Q: The target is UPF0122 protein UU142 from Ureaplasma: MLNKNKRWYLIALYDIYQGLLTTKQCEYFNLHYFKDLSFSEIAELKEISKSAISDCLNKVCDQLLKYEQALLIYEKNKKRNDLYTLINDSELVKKLKDI

The starting binder is a nanobody: QVQLVESGGGMVQPGGSLRLSCAASGFLIGNYFMSWVRRAPGKGPEWVSTILPFGGRKYYADSVKGRFTISRDNAKNTLYLQMNSLKPEDTALYYCARIEPSYYDDDDFDHWGQGTQVTVSS

The two are predicted to dock like this:
């Protein structure tokens, strides 16, 4: 369960930052984290070494963490949501969430 | 102050359904990983389900997949667990829990409710 929390945190960051990753990085991330393929299964499917998959996914995870360290979109989403509770105008809040 | 209050537990026959609620205060549930965890008699905690912040992706333990549904209502600040096709092995004290994970630090549930008892027996 605790190991799943770190995995889920990476998925939350991926939902935010995947547009900054290459197509291949997204493909491997999707296969492992959403399709539940092991590194061995991906290696066989893509006809590459298991270490190449591991290196790629480790780099993706490091990149996602660095993007959040620099951009703070995950943390800023939480702060904006807190501030929206102070706004007593539901139409204004809807507009703010779209920008 | 952060509070989590579970409700909706009770006694039900095998095959029955229950809906658990967890009313949260002091924080917005949509900003956090929110989980259901259960503790059967004489056993340690068992993770049941988690809903992720913002987009609300949902995850389930294999033992409950297809039978249980986690959901939340951000306007009411309330987490739910719809439990269908209940089995005697689902008997447990069910807790609502908040997680603030960090990749660099050990993750743990940082707040728990008091729990609500679910008993499945004929």
């Amino acid at each position: 369960m605790l190991n799943k929390n770190k995995r889920w945190y990476l998925i939350a960051l991926y939902d935010i930052y995947q547009g900054l990753l290459t197509t291949k990085q997204c493909e491997y991330f999707n296969l492992h984290y959403f399709k539940d393929l092991s590194f061995s299964e991906i290696a066989e499917l893509k006809e590459i070494s298991k270490s190449a998959i591991s290196d790629c996914l480790n780099k993706v995870c490091d990149q996602l963490l660095k993007y959040e360290q620099a951009l703070l979109i995950y943390e800023k989403n939480k702060k904006r949501n807190d501030l929206y509770t102070l706004i007593n105008d539901s139409e204004l809040v809807k507009k703010l969430k779209d920008i | 102050q952060v509070q989590l209050v579970e409700s909706g537990g009770g006694m039900v026959q095998p095959g029955g359904s229950l809906r658990l609620s967890c009313a949260a205060s002091g924080f917005l549930i949509g900003n956090y990983f929110m989980s259901w965890v259960r503790r059967a008699p004489g056993k340690g905690p068992e993770w049941v389900s988690t809903i992720l912040p913002f987009g609300g992706r949902k995850y389930y333990a294999d033992s409950v997949k297809g039978r249980f549904t986690i959901s939340r209502d951000n306007a009411k600040n309330t987490l739910y667990l719809q439990m269908n096709s209940l089995k005697p092995e689902d008997t447990a004290l069910y807790y609502c829990a908040r997680i603030e994970p960090s990749y660099y630090d050990d993750d743990d549930f940082d707040h728990w409710g008091q729990g609500t008892q679910v008993t499945v027996s004929s």

Where do they meet?

A: At a mostly helical site that includes the target's Trp8, Tyr9, Asp15, Tyr74, Lys78 and Asp82. Numbering is sequential along each chain. All structures and outcomes here are computed, and none is confirmed by experiment. Each round mutates the best binder so far, called the reference.

Q: What does Arg57→Leu + Pro101→Asp do?

A: It is predicted to bind more weakly than the start. In CDR2, Arg57 forms a salt bridge with target Asp15, which leucine cannot make, and in CDR3, Pro101 rests against target Tyr9. The mutant has no reliable pose, so the cause is uncertain.

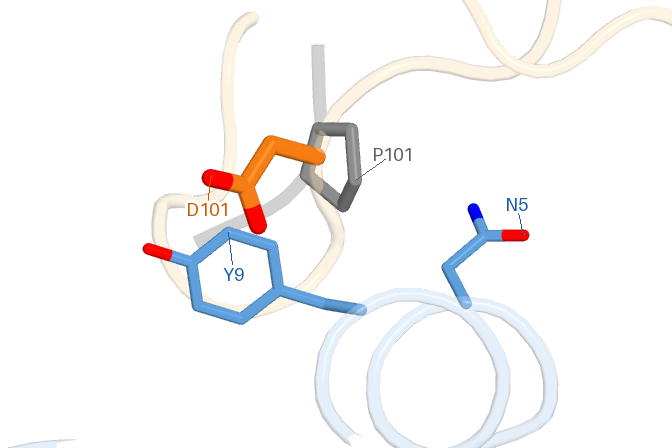
Pro101→Asp is shown with the old side chain gray, the new one orange, and target Asn5 and Tyr9 blue. Only one of the repeated predictions is pictured each time, with dashes for its possible hydrogen bonds; a bond that most other predictions lack is treated as absent in the text.

Q: And Thr50→Phe + Ser102→Tyr?

A: Weaker binding is predicted. Thr50 in CDR2 lies against target Trp8, while Ser102 in CDR3 has no steady partner. Two large rings may crowd the interface, but the mutant cannot be placed with confidence.

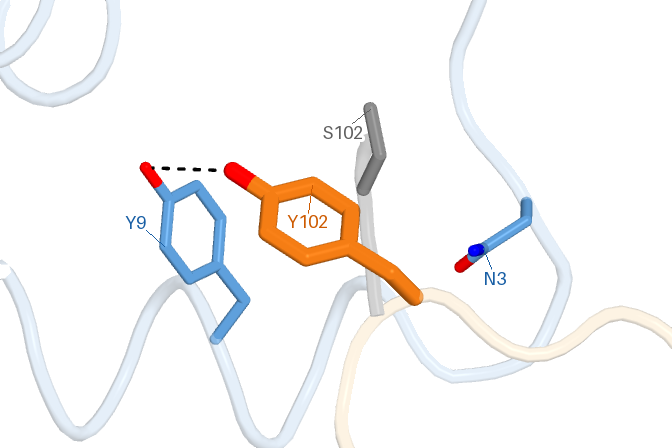
Ser102→Tyr appears with target Asn3 and Tyr9.

Q: What about Leu28→Thr + Asp107→Lys?

A: This pair is predicted to bind more tightly and becomes the reference. In CDR1, Leu28 leans on target Asn81 and Thr85, whereas threonine hydrogen-bonds to target Asp82, plausibly a better match for this polar patch. In CDR3, the previously unengaged position 107 bonds through its backbone to target Asn5, and binder Phe109 reaches target Leu2. Either mutation could be responsible.

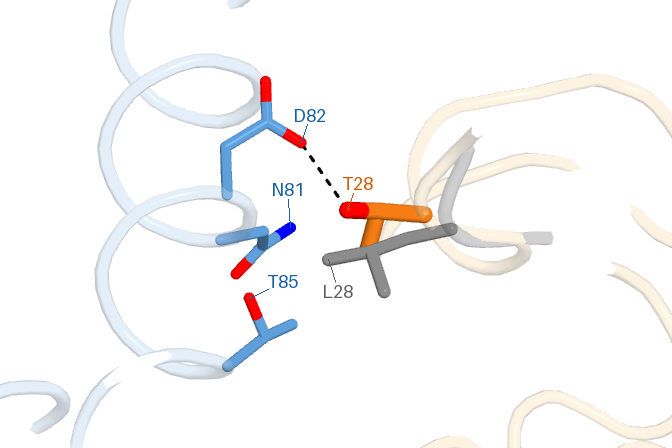
Leu28→Thr is drawn with target Asn81, Asp82 and Thr85.

Q: How does Leu52→Asn + Tyr104→Glu + Lys107→Asp fare?

A: It is predicted to bind more weakly. Leu52 in CDR2 sits against target Trp8, Ile11 and Ala12, while asparagine only grazes target Asp15, so uncovering that hydrophobic patch is a likely cost. Position 104 loses a faint contact with target Leu65, and 107 keeps its backbone bond.

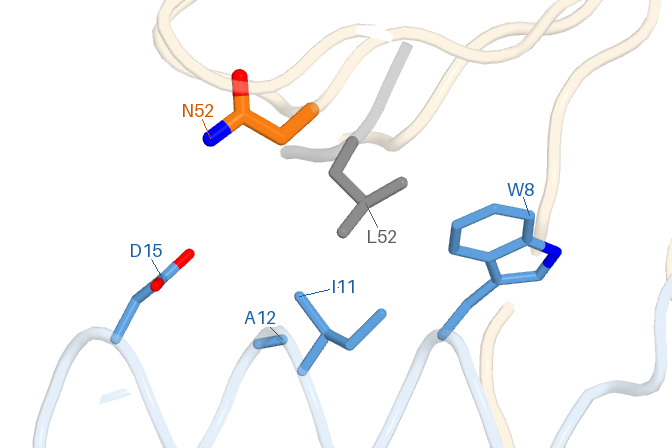
Leu52→Asn appears with target Trp8, Ile11, Ala12 and Asp15.

Q: And Phe54→Leu + Tyr103→Leu + Phe109→Asp?

A: Predicted binding is far weaker, with no dependable pose. Three rings go at once: Phe54 from target Tyr74, Asn77 and Lys78, Tyr103 from the surface around target Tyr9, and Phe109 from target Leu2. Smaller side chains probably cannot cover the same area.

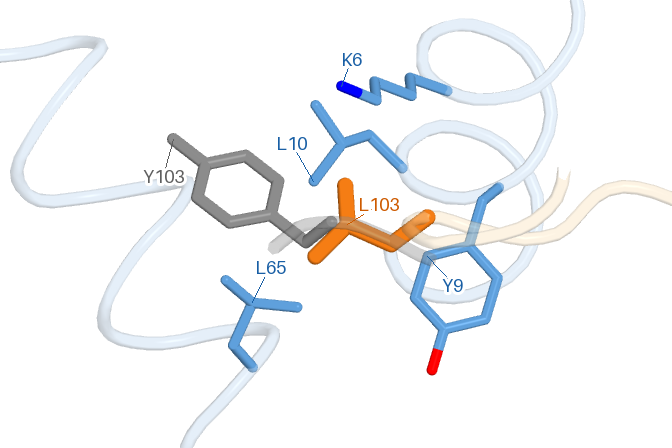
Tyr103→Leu is shown with target Lys6, Tyr9, Leu10 and Leu65.

Q: What comes of Tyr59→Arg + Asp106→Tyr + Phe109→Trp?

A: It is predicted to bind about as tightly, so the reference stays. Arg59 trades target Trp8 for a salt bridge to target Asp36 and a bond to the backbone of target Tyr33. Tyr106 adds a hydrogen bond to target Lys6, and Trp109 meets target Met1 and Trp8. Binder Leu52 loses Trp8, however, so gains and losses may cancel.

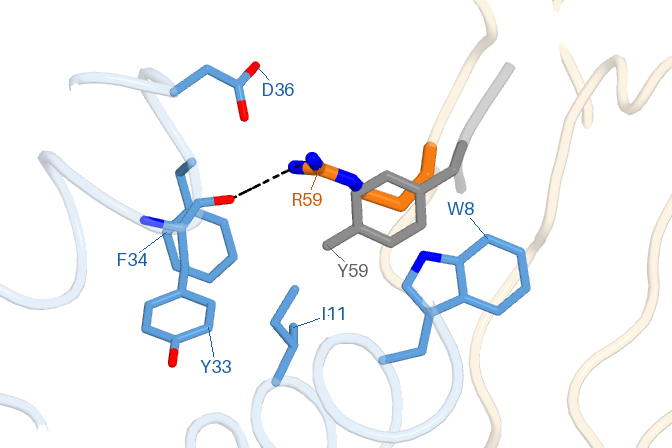
Tyr59→Arg is drawn with target Trp8, Tyr33 and Asp36.

Q: What about Thr28→Arg + Glu100→Gly?

A: That design is predicted to bind far more weakly, and its placement is uncertain. It removes the threonine bonded to target Asp82 and the CDR3 glutamate paired with target Lys78. Glycine may also loosen the loop.

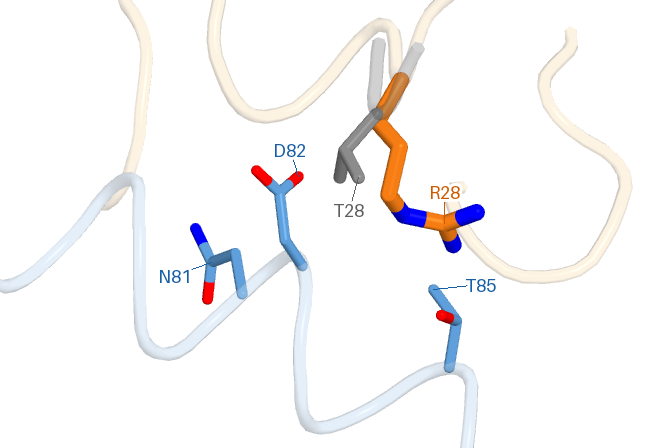
Thr28→Arg appears with target Asn81, Asp82 and Thr85.

Q: And Leu52→Gln + Phe54→His?

A: The prediction is weaker binding. Gln52 hydrogen-bonds to target Asp15 but leaves the hydrophobic patch, and His54 holds none of phenylalanine's contacts. The pose shifts, breaking the bonds from binder Thr28 to target Asp82 and from binder Asn31 to target Lys78. New polar contacts seem a poor exchange for CDR2's packing.

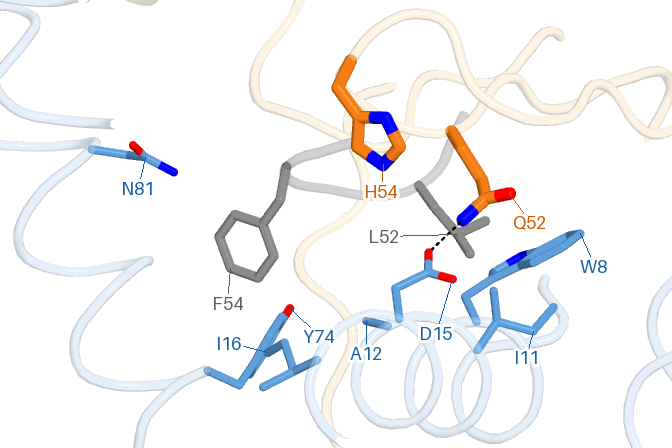
Leu52→Gln + Phe54→His is shown with target Trp8, Ile11, Asp15 and Tyr74.

Q: What does Pro53→Ala + Arg57→Tyr do?

A: It is predicted to bind far more weakly. Ala53 loses proline's contact with target Tyr74. Tyr57 still meets target Phe34 but gives up target Ile11 and the Asp15 salt bridge. As in the first round, the lost positive charge may matter, though neither round isolates it.

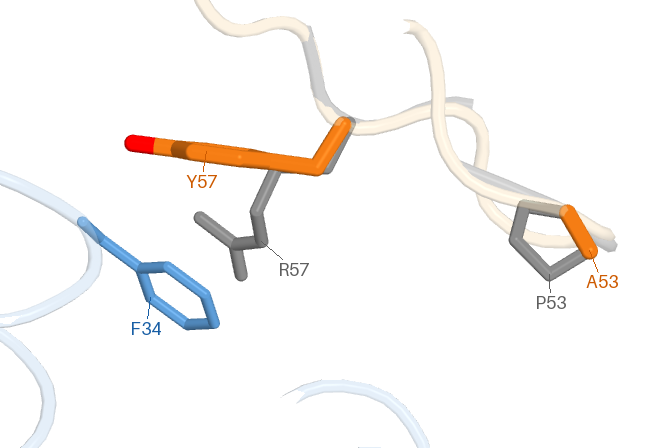
Pro53→Ala + Arg57→Tyr appears with target Phe34, the old binder overlaid on the new pose.

Q: How about Leu52→Phe + Glu100→Asn + Tyr104→Asp?

A: Tighter binding is predicted, and all three mutations carry forward. Phe52 touches target Trp8, Ile11 and Ala12 as leucine does, perhaps filling the space better. Asn100 replaces the salt bridge to target Lys78 with a hydrogen bond and removes a negative charge near target Glu75, which may ease repulsion. Asp104 has no steady partner. The credit cannot be divided among them.

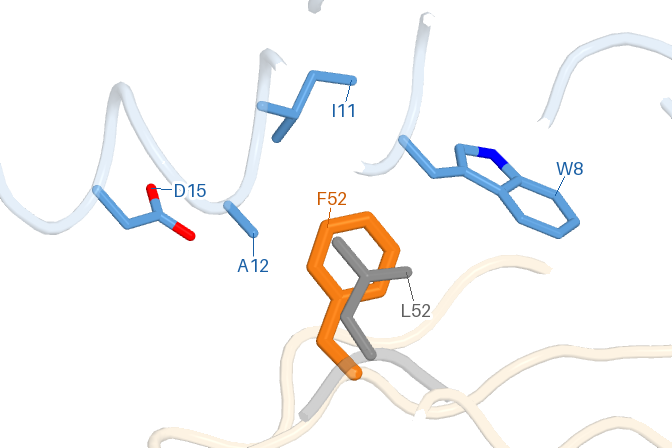
Leu52→Phe is drawn with target Trp8, Ile11, Ala12 and Asp15.

Q: And Asn31→Val + Lys107→Arg?

A: This one is predicted to bind far more weakly. Asn31 in CDR1 hydrogen-bonds to the target's Asn81, Asp82 and Lys78 backbone. Valine stays in contact, but its side chain cannot make those bonds. Arg107 keeps the backbone bond to target Asn5, so position 31 is the likelier cause.

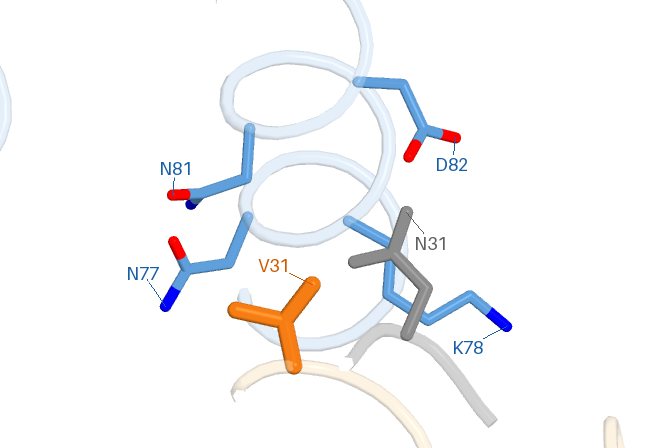
Asn31→Val appears with target Asn77, Lys78, Asn81 and Asp82.

Q: What happens with Pro101→Gln + Asp105→Ser?

A: The design is predicted to bind more tightly and becomes the reference. Gln101 leaves target Asn5 and Tyr9 and only brushes target Lys78, while position 105 has no steady contact before or after. Binder Phe33 gains target Tyr9, but binder Lys107 loses its backbone bond. These contacts do not clearly explain the gain.

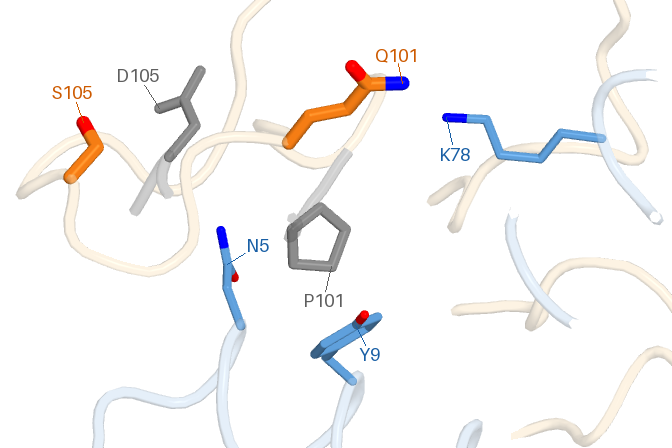
Pro101→Gln + Asp105→Ser is shown with target Asn5, Tyr9 and Lys78.

Q: And Phe52→Leu + Ile99→Met?

A: Binding is predicted to be far weaker. Leu52 now meets target Ile11 and Asp15, losing Trp8 and Ala12. In CDR3, Met99 keeps target Trp8 but loses target Asn5. This fits a preference for phenylalanine at 52, although methionine may share the blame.

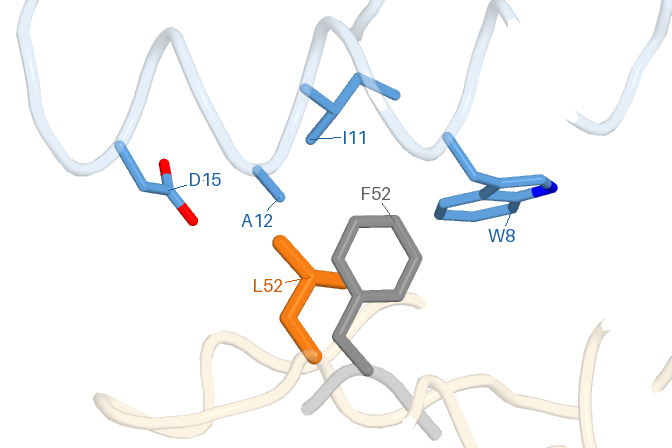
Phe52→Leu is drawn with target Trp8, Ile11, Ala12 and Asp15.

Q: What about Gly30→Leu + Asp104→Gln?

A: Predicted binding is essentially unchanged, and the reference stands. Leu30 in CDR1 makes fuller contact with target Asn81, while position 104 loses a glancing touch on target Asn3. Hydrophobic bulk against a polar residue apparently adds little.

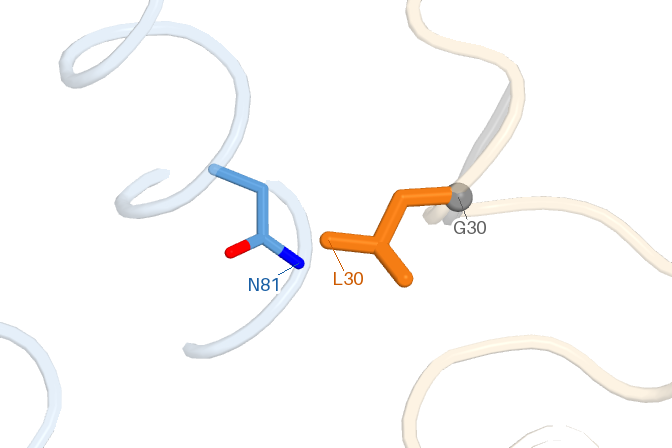
Gly30→Leu appears with target Asn81.

Q: How does Phe52→Tyr + Arg57→Phe + Asn100→Asp fare?

A: It is predicted to bind far more weakly, with no trustworthy pose. Each mutation could hurt: Tyr52 brings a hydroxyl to the hydrophobic patch, Phe57 cannot pair with target Asp15, and Asp100 may restore repulsion with target Glu75.

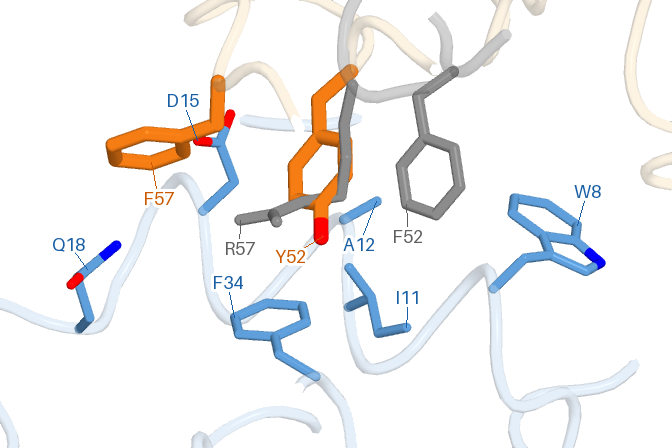
Phe52→Tyr + Arg57→Phe is shown with target Trp8, Ile11, Asp15 and Phe34.

Q: And Phe52→Tyr + Phe54→Gln + Asp104→Thr?

A: Far weaker binding is predicted here too, and the pose is unresolved. Position 104 hardly touches the target, so suspicion falls on CDR2, where both phenylalanines become more polar and may pack poorly against target Trp8 and Tyr74.

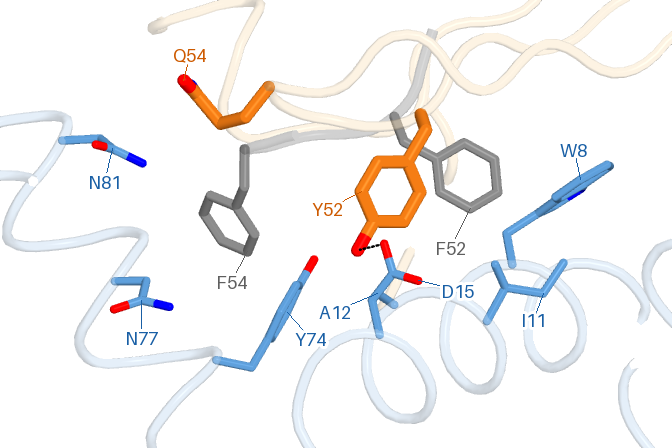
Phe52→Tyr + Phe54→Gln is drawn with target Trp8, Ala12, Tyr74 and Asn77.

Q: What does Asn31→Glu + Tyr103→Leu do?

A: The pair is predicted to bind far more weakly, without a reliable pose. Glutamate likely disrupts Asn31's hydrogen bonds and puts a negative charge beside target Asp82. Leucine removes the ring lying along target Asn5, Lys6 and Tyr9. Either might account for the drop.

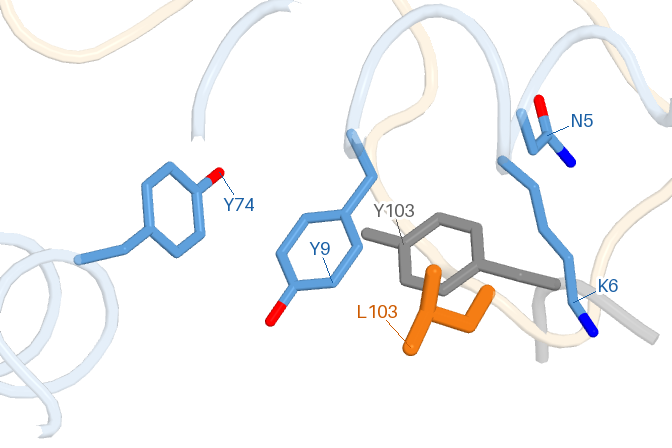
Tyr103→Leu appears with target Asn5, Lys6, Tyr9 and Tyr74.

Q: Which design is best overall?

A: The one carrying Leu28→Thr + Leu52→Phe + Glu100→Asn + Pro101→Gln + Tyr104→Asp + Asp105→Ser + Asp107→Lys. It is predicted to bind far more tightly than the start, with a confidently modelled interface.

Its sequence is: QVQLVESGGGMVQPGGSLRLSCAASGFTIGNYFMSWVRRAPGKGPEWVSTIFPFGGRKYYADSVKGRFTISRDNAKNTLYLQMNSLKPEDTALYYCARINQSYDSDKDFDHWGQGTQVTVSS

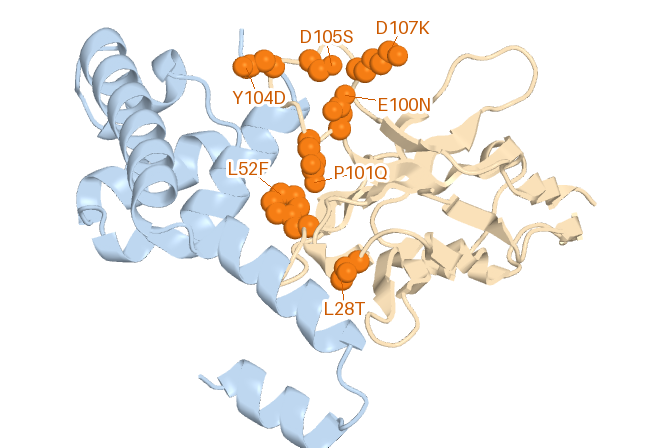
The final complex has the target pale blue, the binder pale orange, and side chains that differ from the start as orange spheres.

Q: So what does this target want from a binder?

A: The predictions favor a hydrophobic core with polar partners around it, though the mutations come in groups, so individual preferences are inferred. Binder Phe33, Trp47, Thr50, Phe52, Tyr59 and Ile99 surround target Trp8, with phenylalanine the best fit seen at 52. Binder Pro53 and Phe54 cover target Tyr74, and the ring of Tyr103 covers target Tyr9.

Around that core, they favor small hydrogen-bonding side chains at binder 28 and 31 for target Asn81 and Asp82, arginine at 57 for target Asp15, and a neutral amide at 100. They argue against polar groups at 52 and 54, shrinking the rings at 54 and 103, and giving up Asn31 or the charge of Arg57.